# Designing a minibinder against an HxlR family transcriptional regulator

Target sequence: MAVGIQAEGHPGGARRDGFHSDCPGRVLFRHVANRWGVLILTALRHGPLRFAALRDGVDGISEKMLSRNLRDLVRDGLVHREVEPTTPPGVTYSLTPLGEQLAARVHGLLTWVGDHTPDVLAARRRHDEARP

Starting binder sequence: SPEEEEDARMERAGREALRLLRDGKLSAEEAARRAKRFDEFLTRRRARAKTARSKRRYAKVMPFLVPVISKLLTFVMDALA

Here is the predicted structure of the unmutated complex.
Amino acid sequence: MAVGIQAEGHPGGARRDGFHSDCPGRVLFRHVANRWGVLILTALRHGPLRFAALRDGVDGISEKMLSRNLRDLVRDGLVHREVEPTTPPGVTYSLTPLGEQLAARVHGLLTWVGDHTPDVLAARRRHDEARP
Amino acid sequence: SPEEEEDARMERAGREALRLLRDGKLSAEEAARRAKRFDEFLTRRRARAKTARSKRRYAKVMPFLVPVISKLLTFVMDALA
């Protein structure tokens, strides 16, 4: 028998980690750890950009994918969307203060790779040479 | 001016980075180091853009280098995938 009915209504359901399916942290991580999230956040480190400038600046992104990712990042409070009073009206995207903090860390991770790959390779060679 | 000369150098470096990337002559680590250099340059230049003239110059160089950074980082991420 299916081990009863306890699955859904199980009282005292075990505390799940911070990354189960309905956890805000897991949803947020998905938005910022994907290819497009990384590229959009790093592009916006340098000031506000219109939608077309973001599309041109993020290599390979489609308009549909850019729009979807921007919507998620705006909802997360990482990107601010502002309608400019121009003719025709333009939409400009910028990092919020929270988005700036995160974008700096994402950028730092990628640049750490550039700074330290030689050190990692040297360490790997030392390890491999010490093996009998 | 010294700022104009630096902007021109970075734009030339950006075009060279794109050429090397097109020709398959950059490792992922070299691409990441170049992206870092361009990012740091734009960060410093933005922070120092205080006059209307310097802000206009930043507005000219930034849209050129942002796509360069993006293409380099795209290459890095594809190589890591």
């Amino acid at each position: 028998m299916a081990v009863g009915i306890q699955a859904e209504g199980h009282p005292g359901g075990a505390r799940r980690d911070g990354f189960h399916s309905d956890c805000p942290g897991r949803v947020l991580f998905r938005h910022v750890a994907n290819r497009w999230g990384v590229l959009i956040l790093t592009a916006l480190r340098h000031g506000p950009l219109r939608f077309a400038a973001l599309r041109d600046g993020v290599d390979g992104i489609s308009e549909k994918m850019l729009s979807r990712n921007l919507r998620d990042l705006v909802r997360d409070g990482l990107v601010h969307r502002e309608v400019e009073p121009t003719t025709p009206p333009g939409v400009t995207y910028s990092l919020t203060p929270l988005g700036e903090q995160l974008a700096a860390r994402v950028h730092g991770l990628l640049t750490w790779v550039g700074d330290h790959t030689p050190d990692v390779l040297a360490a790997r060679r030392r390890h491999d040479e010490a093996r009998p | 001016s010294p700022e104009e000369e630096e902007d021109a150098r970075m734009e030339r470096a950006g075009r060279e980075a794109l050429r090397l990337l097109r020709d398959g002559k950059l490792s992922a680590e070299e691409a990441a180091r170049r992206a870092k250099r361009f990012d740091e340059f734009l960060t410093r230049r933005r922070a120092r853009a205080k006059t209307a003239r310097s802000k206009r110059r930043y507005a000219k160089v930034m849209p050129f280098l942002v796509p360069v950074i993006s293409k380099l980082l795209t290459f890095v991420m594809d190589a890591l995938a």

The site on this HxlR family regulator includes a helix carrying target Arg35 to His46, the following stretch through target Asp59, and a helical surface from target His107 to Pro118. The 81-residue binder meets it with its second helix, which includes positions 29 to 46, and its third, which includes positions 52 to 80.

All structures and binding outcomes here come from a model, and none is measured. Each variant is built on and compared with the incumbent, the best design so far. Residues labelled "target" belong to the regulator, and all others are the binder's.

## Variant 1

What follows from lysine in place of Glu29, which grazes target Gly114 and Thr117, and alanine in place of Leu42, which rests against target His46?

Prediction: The pair is predicted to weaken binding. Lys29 meets target Asp115 and Pro118, and Ala42 still reaches target His46, but the third helix loses packing against target Arg35, His46 and Leu49. The smaller alanine may support that helix less well.

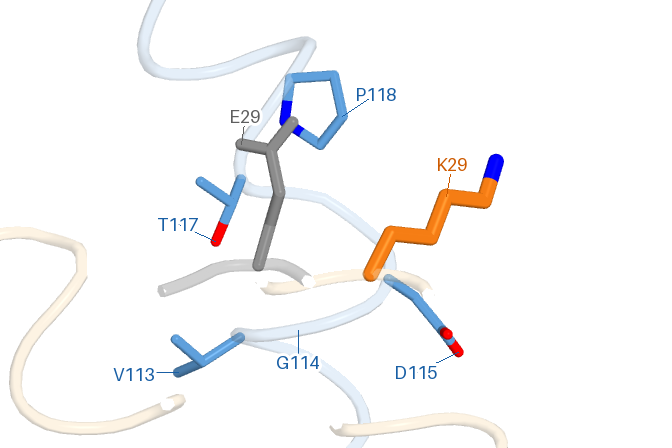
Lysine (new, orange) in place of Glu29 (old, gray), with target residues in blue, including Asp115 and Pro118. Only one of the repeated predictions is pictured each time, with dashes for its possible hydrogen bonds; some don't hold up in repeat predictions, and the text doesn't count them.

## Variant 2

Asp39 forms a salt bridge with target Arg45 and contacts target His46 and His107; Leu42 touches target His46, and Met62 target Leu49. What about asparagine in place of Asp39, glutamine in place of Leu42 and isoleucine in place of Met62?

Prediction: Predicted affinity decreases sharply, and no reliable binding arrangement emerges. Removing both a negative charge and a nonpolar contact around target Arg45 and His46 is a plausible cause.

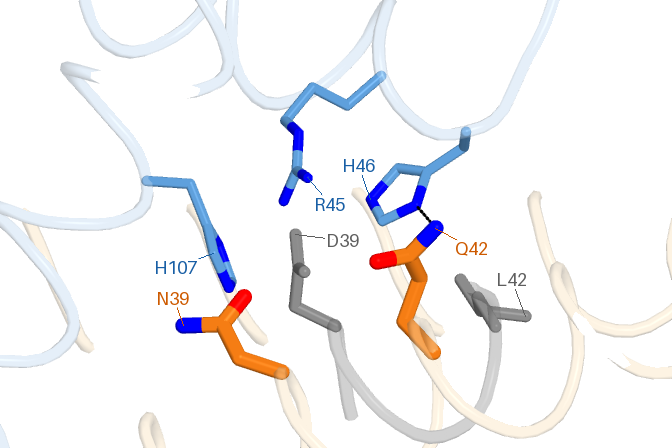
Asparagine in place of Asp39 and glutamine in place of Leu42, with target Arg45, His46 and His107.

## Variant 3

Lys36 lies against target Thr111 and pairs with target Asp115, while Pro67 touches target Gly57. How does the binder fare with histidine in place of Lys36 and lysine in place of Pro67?

Prediction: It is more likely to bind, by the model, and becomes the incumbent. His36 hydrogen-bonds to target His107 and Thr111, while Lys67 only skims target Asp56 and Gly57. Hydrogen bonds from a compact ring may be worth more than a flexible lysine's salt bridge, though neither change is tested alone.

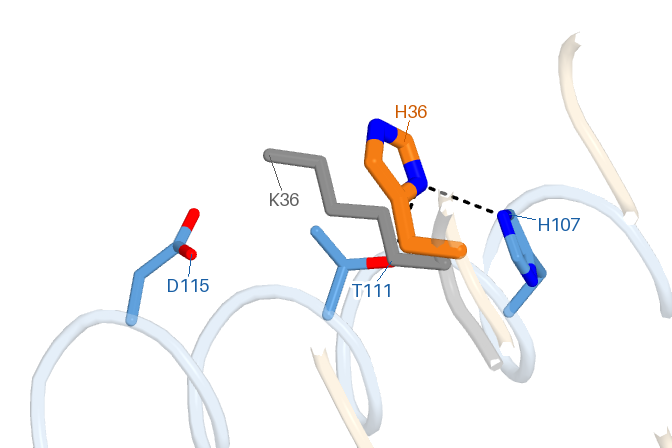
Histidine in place of Lys36, with target His107, Thr111 and Asp115.

## Variant 4

Arg33 brushes target Gly114 and Asp115, Arg46 leans on target His46, and Met77 spans target Arg35, Val38 and Leu39. What comes of isoleucine in place of Arg33, methionine in place of Arg46 and leucine in place of Met77?

Prediction: These changes are predicted to weaken binding greatly. Met46 retains its contact, but Leu77 misses target Val38, and Leu80 leaves target Val113. Branched leucine may lack the reach of methionine.

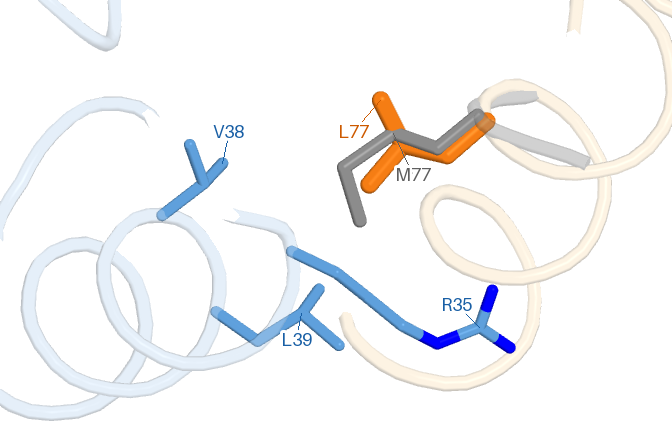
Leucine in place of Met77, with target Arg35, Val38 and Leu39.

## Variant 5

What happens with lysine in place of His36, which hydrogen-bonds to target His107 and Thr111, and proline in place of Ala52, which has no lasting target contact?

Prediction: Predicted affinity decreases. Lys36 still touches target Thr111 but makes neither hydrogen bond. This supports a role for histidine, although proline could also disturb the third helix.

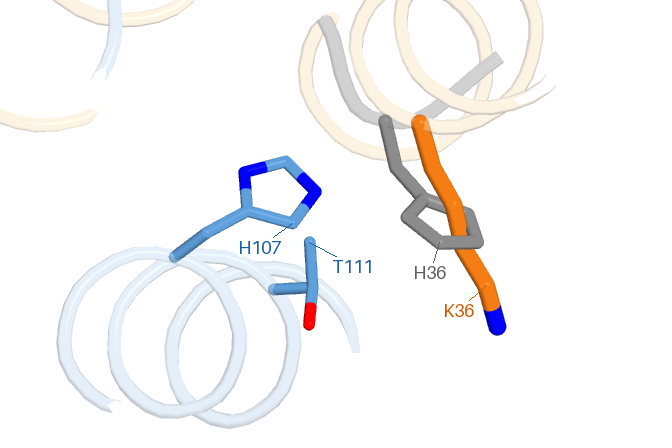
Lysine in place of His36, with target His107 and Thr111.

## Variant 6

Ala32 grazes target Leu110 and Gly114, Asp78 pairs with target Arg35, and Leu80 covers target Val113. What is the effect of glycine in place of Ala32, glutamate in place of Asp78 and histidine in place of Leu80?

Prediction: By the model, this variant is less likely to bind. Glu78 preserves the salt bridge, and His80 hydrogen-bonds to target Thr117. The cost may lie in lost nonpolar contact with target Val113, or in glycine loosening the second helix.

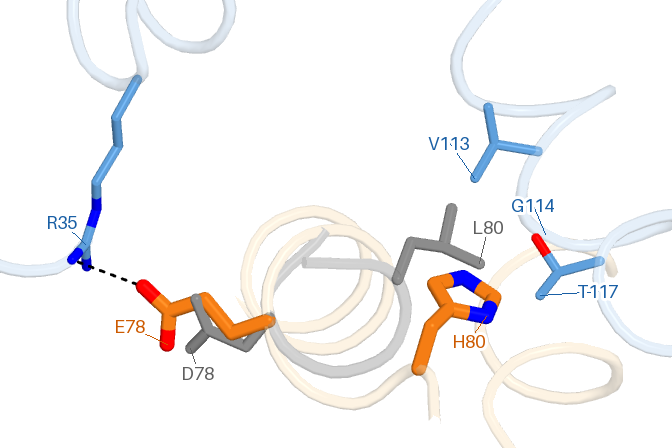
Histidine in place of Leu80 and glutamate in place of Asp78, with target Arg35, Val113 and Thr117 and the old binder overlaid on the new pose.

## Variant 7

Arg46 rests on target His46, and Thr74 lightly touches target Arg35, Leu39 and Asp59. What do glutamate in place of Arg46 and valine in place of Thr74 do?

Prediction: Predicted affinity decreases steeply. Val74 settles against target Leu39 and Asp59, but Glu46 hardly reaches target His46. His36 also loses its bond to target His107, and Leu80 its contact with target Val113, suggesting that scattered losses outweigh a local gain.

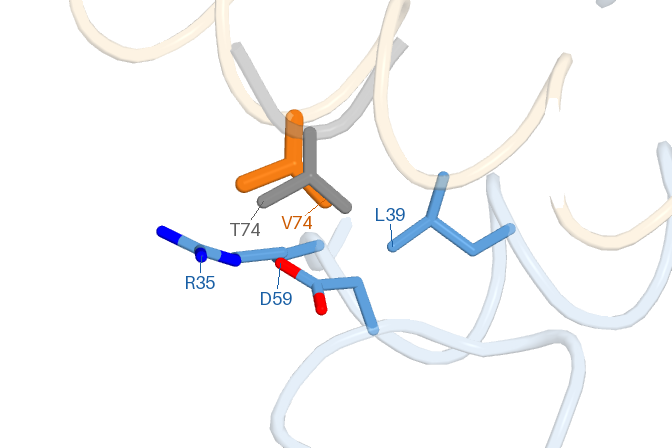
Valine in place of Thr74, with target Arg35, Leu39 and Asp59.

## Variant 8

Asp39 bonds with target Arg45, His46 and His107, Ile69 skims target Thr42 and His46, and Asp78 pairs with target Arg35. What about lysine in place of Asp39 and leucine in place of both Ile69 and Asp78?

Prediction: The combination is predicted to weaken binding substantially. Both salt bridges disappear and His36 disengages, despite new contacts around target Gly47 and Leu49. Lys39 still touches target His107, but its positive charge probably sits poorly near target Arg45.

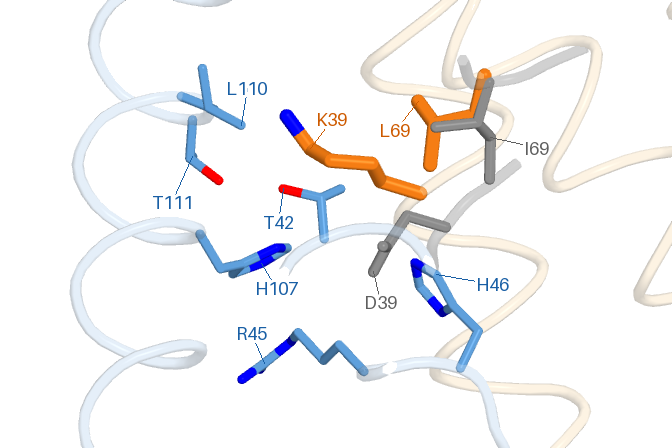
Lysine in place of Asp39 and leucine in place of Ile69, with target Thr42, Arg45, His46 and His107.

## Variant 9

In the incumbent, Glu29 lies against target Thr117 and Pro118, and Leu42 against target His46. What results from aspartate in place of Glu29 and glutamine in place of Leu42?

Prediction: The model finds binding far less likely. The binder docks differently, with Asp29 pairing with target Arg81 and Gln42 brushing target Pro88. The new salt bridge probably reflects a poorer fit at the original site.

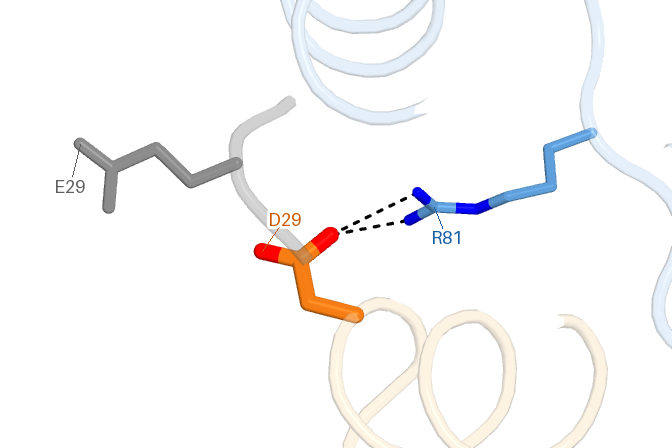
Aspartate in place of Glu29, with target Arg81 and the old binder overlaid on the new pose.

## Variant 10

Asp39 links target Arg45, His46 and His107, while Thr43 just reaches the first two. How do threonine in place of Asp39 and histidine in place of Thr43 fare?

Prediction: There is a large decrease in predicted affinity. Thr39 touches both target histidines without the hydrogen bonds or salt bridge, and His43 finds no stable partner. Contact alone seems a poor substitute for the carboxylate.

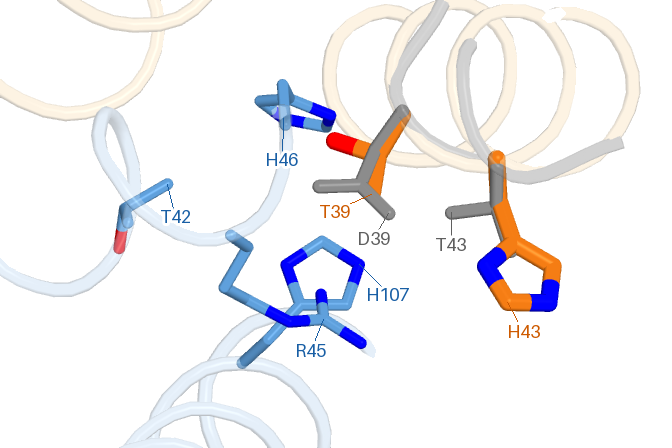
Threonine in place of Asp39 and histidine in place of Thr43, with target Arg45, His46 and His107.

## Variant 11

Glu29 touches target Thr117 and Pro118, Leu42 meets target His46, and Tyr58 hydrogen-bonds to that histidine's backbone. What follows from tyrosine in place of Glu29, threonine in place of Leu42 and serine in place of Tyr58?

Prediction: This variant is much less likely to bind, by the model, and its placement is uncertain. Serine retains a hydroxyl but is probably too short to reproduce the bond from Tyr58.

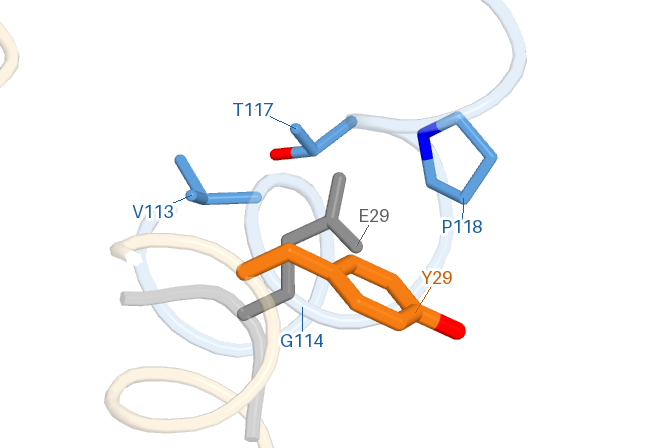
Tyrosine in place of Glu29, with target Val113, Gly114, Thr117 and Pro118.

## Variant 12

Leu42 and Arg46 both press on target His46, and Glu29 on target Thr117 and Pro118. What about glutamine in place of Glu29, phenylalanine in place of Leu42 and threonine in place of Arg46?

Prediction: Together they are predicted to weaken binding severely, leaving no trustworthy complex to inspect. Phenylalanine might crowd target His46, while threonine might fall short of it.

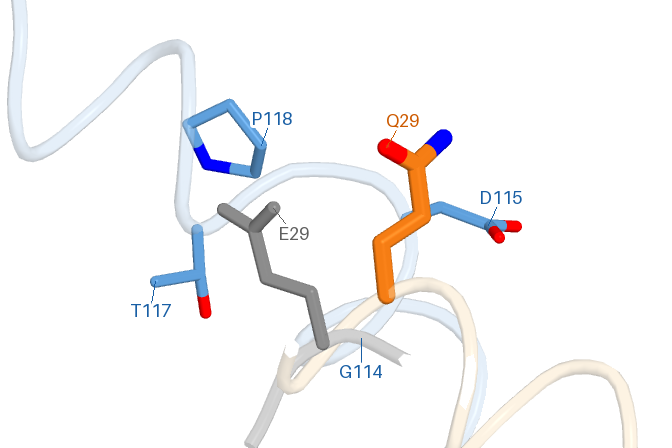
Glutamine in place of Glu29, with target Gly114, Asp115, Thr117 and Pro118.

## Variant 13

Leu42 contacts target His46, Ile69 grazes target Thr42 and His46, and Leu73 sits against target Thr42 and Leu110. What comes of aspartate in place of Leu42 and phenylalanine in place of both Ile69 and Leu73?

Prediction: Predicted affinity decreases greatly, and the model cannot place the binder with confidence. The rings may overfill the interface, and aspartate may be costly where leucine supplies nonpolar contact.

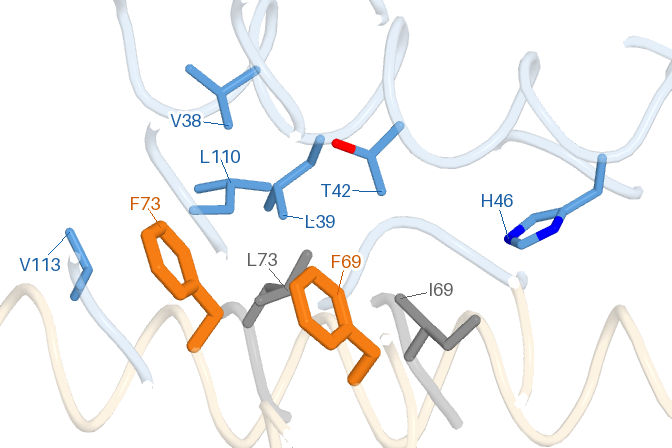
Phenylalanine in place of Ile69 and Leu73, with target Thr42, His46 and Leu110.

## Variant 14

Tyr58 bonds to the backbone of target His46, Ile69 skims target Thr42 and His46, and Leu80 meets target Val113. What happens with leucine in place of Tyr58, threonine in place of Ile69 and tyrosine in place of Leu80?

Prediction: Binding becomes far less likely, by the model, with no dependable pose. Leucine's side chain cannot hydrogen-bond, which is one possible cause.

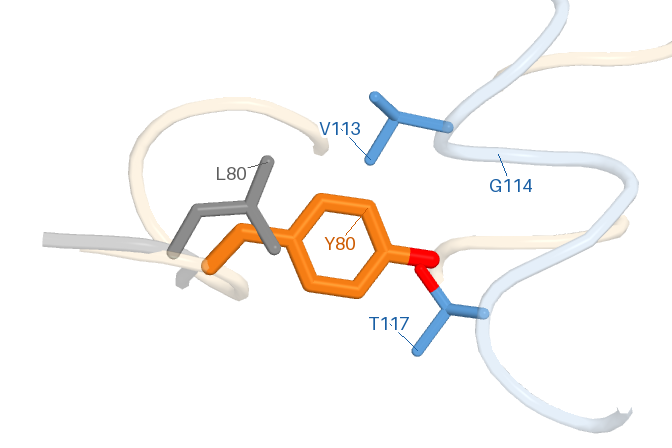
Tyrosine in place of Leu80, with target Val113, Gly114 and Thr117.

## Variant 15

Met62 touches target His46 and Leu49, Val66 target Ala43 and His46, and Leu73 target Thr42 and Leu110. What is the effect of arginine in place of Met62, isoleucine in place of Val66 and glutamate in place of Leu73?

Prediction: The changes are predicted to strengthen binding, and all three pass into the new incumbent. Each position keeps its partners. Arg62 adds hydrogen bonds to the backbone of target His46, Gly47 and Pro48; Ile66 extends to target Leu49 and Gly57; and Glu73 hydrogen-bonds to target Thr42. Thr74 also gains a bond to target Asp59.

Arginine suits exposed backbone carbonyls, and long polar side chains can pack with their stems while bonding with their tips. That may explain the gain, though no single change can be credited.

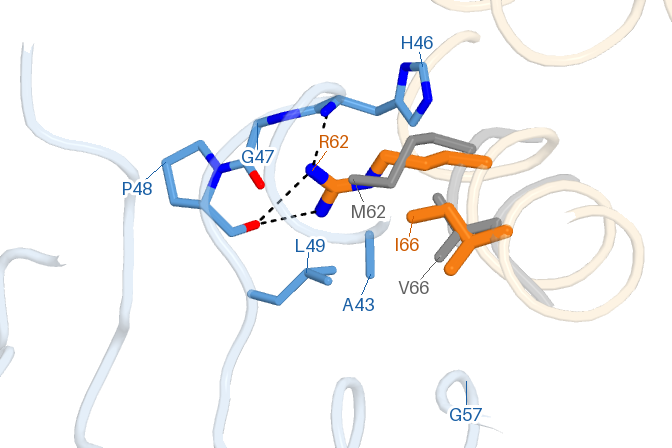
Arginine in place of Met62 and isoleucine in place of Val66, with target Ala43, His46 to Leu49, and Gly57.

## Variant 16

Glu29 touches target Thr117, Thr43 brushes target Arg45 and His46, and Ser70 hydrogen-bonds to the backbone of target Gly57 and Asp59. What about aspartate in place of Glu29, glutamate in place of Thr43 and lysine in place of Ser70?

Prediction: Predicted affinity decreases sharply, although Glu43 pairs with target Arg45. Lys70 gives up the backbone bonds and bonds to target Thr42, against which Glu73 no longer packs. Lysine may be too long for a spot that serine fits.

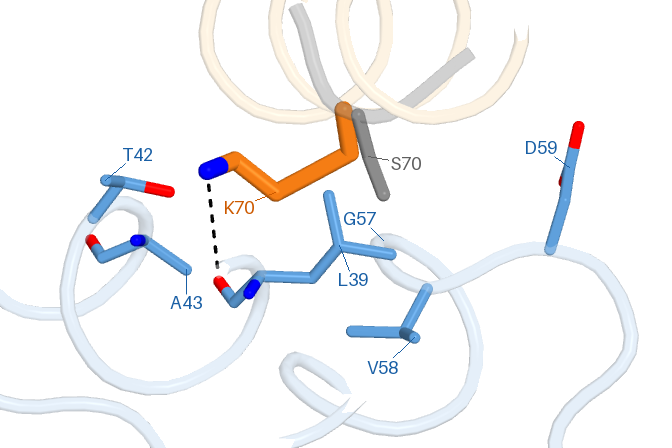
Lysine in place of Ser70, with target Thr42, Gly57 and Asp59.

## Variant 17

Neither Glu6, in the first helix, nor Pro63 contacts the target consistently. What do methionine in place of Glu6 and leucine in place of Pro63 do?

Prediction: They are predicted to weaken binding. Leu63 grazes target Leu49 and Ala53, and Arg62 gains contacts, but Arg46, Ile66 and Thr74 lose some. Replacing proline may shift the third helix; the mixed contacts give no clear explanation.

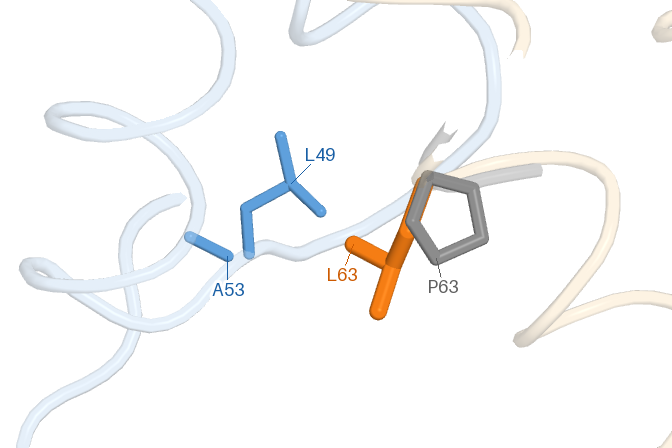
Leucine in place of Pro63, with target Leu49 and Ala53.

## Variant 18

Arg62 bonds to the backbone of target His46 to Pro48, and Asp78 pairs with target Arg35. How do tyrosine in place of Arg62 and methionine in place of Asp78 fare?

Prediction: The model rates this variant much less likely to bind and offers no convincing placement. Tyrosine has fewer hydrogen-bond donors and methionine has no charge, so both attachment points probably suffer.

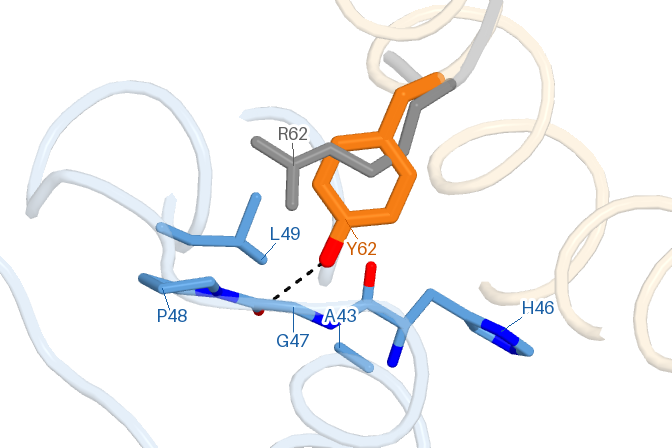
Tyrosine in place of Arg62, with target Ala43 and His46 to Leu49.

## Variant 19

Asp39 engages target Arg45, His46 and His107; Ile66 target Ala43, His46, Leu49 and Gly57; and Met77 target Arg35, Val38 and Leu39. What results from glutamate in place of Asp39, threonine in place of Ile66 and valine in place of Met77?

Prediction: Predicted affinity decreases greatly, and the pose is unresolved. The longer acid may misalign its bonds, while threonine and valine offer less nonpolar surface.

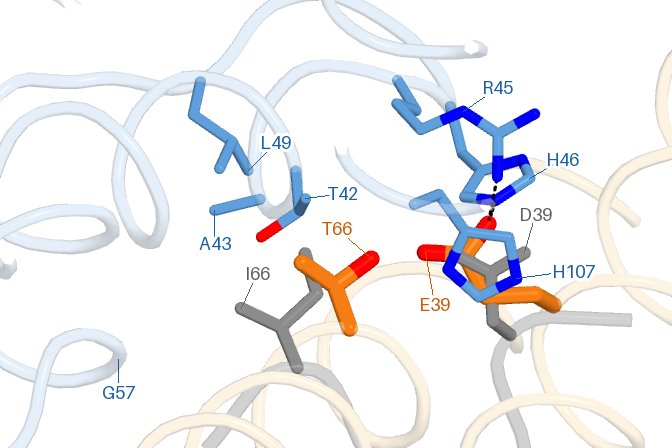
Glutamate in place of Asp39 and threonine in place of Ile66, with target Arg45, His46, Leu49 and His107.

## The final design

The best design is variant 15, which carries His36 and Lys67 from variant 3 along with Arg62, Ile66 and Glu73. By the model, it is far more likely to bind than the starting binder.

Final sequence: SPEEEEDARMERAGREALRLLRDGKLSAEEAARRAHRFDEFLTRRRARAKTARSKRRYAKVRPFLIKVISKLETFVMDALA

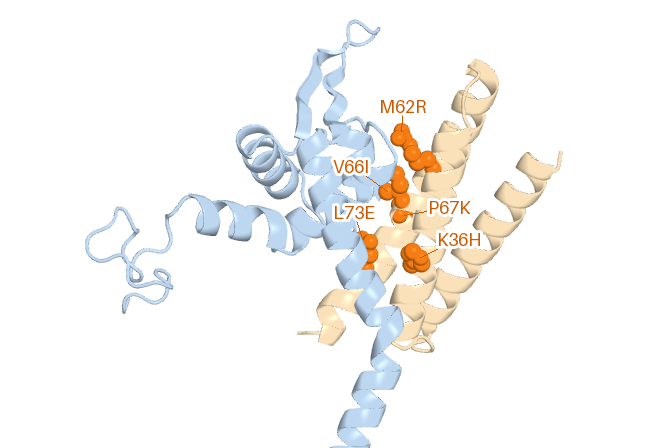
The final complex, with the target pale blue, the binder pale orange and side chains that differ from the start as orange spheres.

## What this target wants from a binder

The predictions favor surrounding target His46 with both packing and hydrogen bonds. On the second helix, that means a short acid, Asp39, linking target Arg45, His46 and His107, with nonpolar Leu42 and long Arg46 alongside. His36 supplies bonds to target His107 and Thr111.

On the third helix, they favor side chains sized to reach the target's backbone: long Tyr58 and Arg62 around target His46, and small Ser70 at target Gly57 and Asp59. Ile66, Met77 and Leu80 cover nonpolar patches, Glu73 bonds to target Thr42, and Lys71 and Asp78 complement the charges of target Asp59 and Arg35.

Every variant combines changes, so preferences at single positions remain inferences. With that limit, the predictions argue against replacing Asp39 or Leu42, shortening Arg46, Tyr58 or Met77, putting a long side chain at position 70, or removing the charge of Asp78. They favor adding hydrogen bonds while keeping the packing around target His46 intact.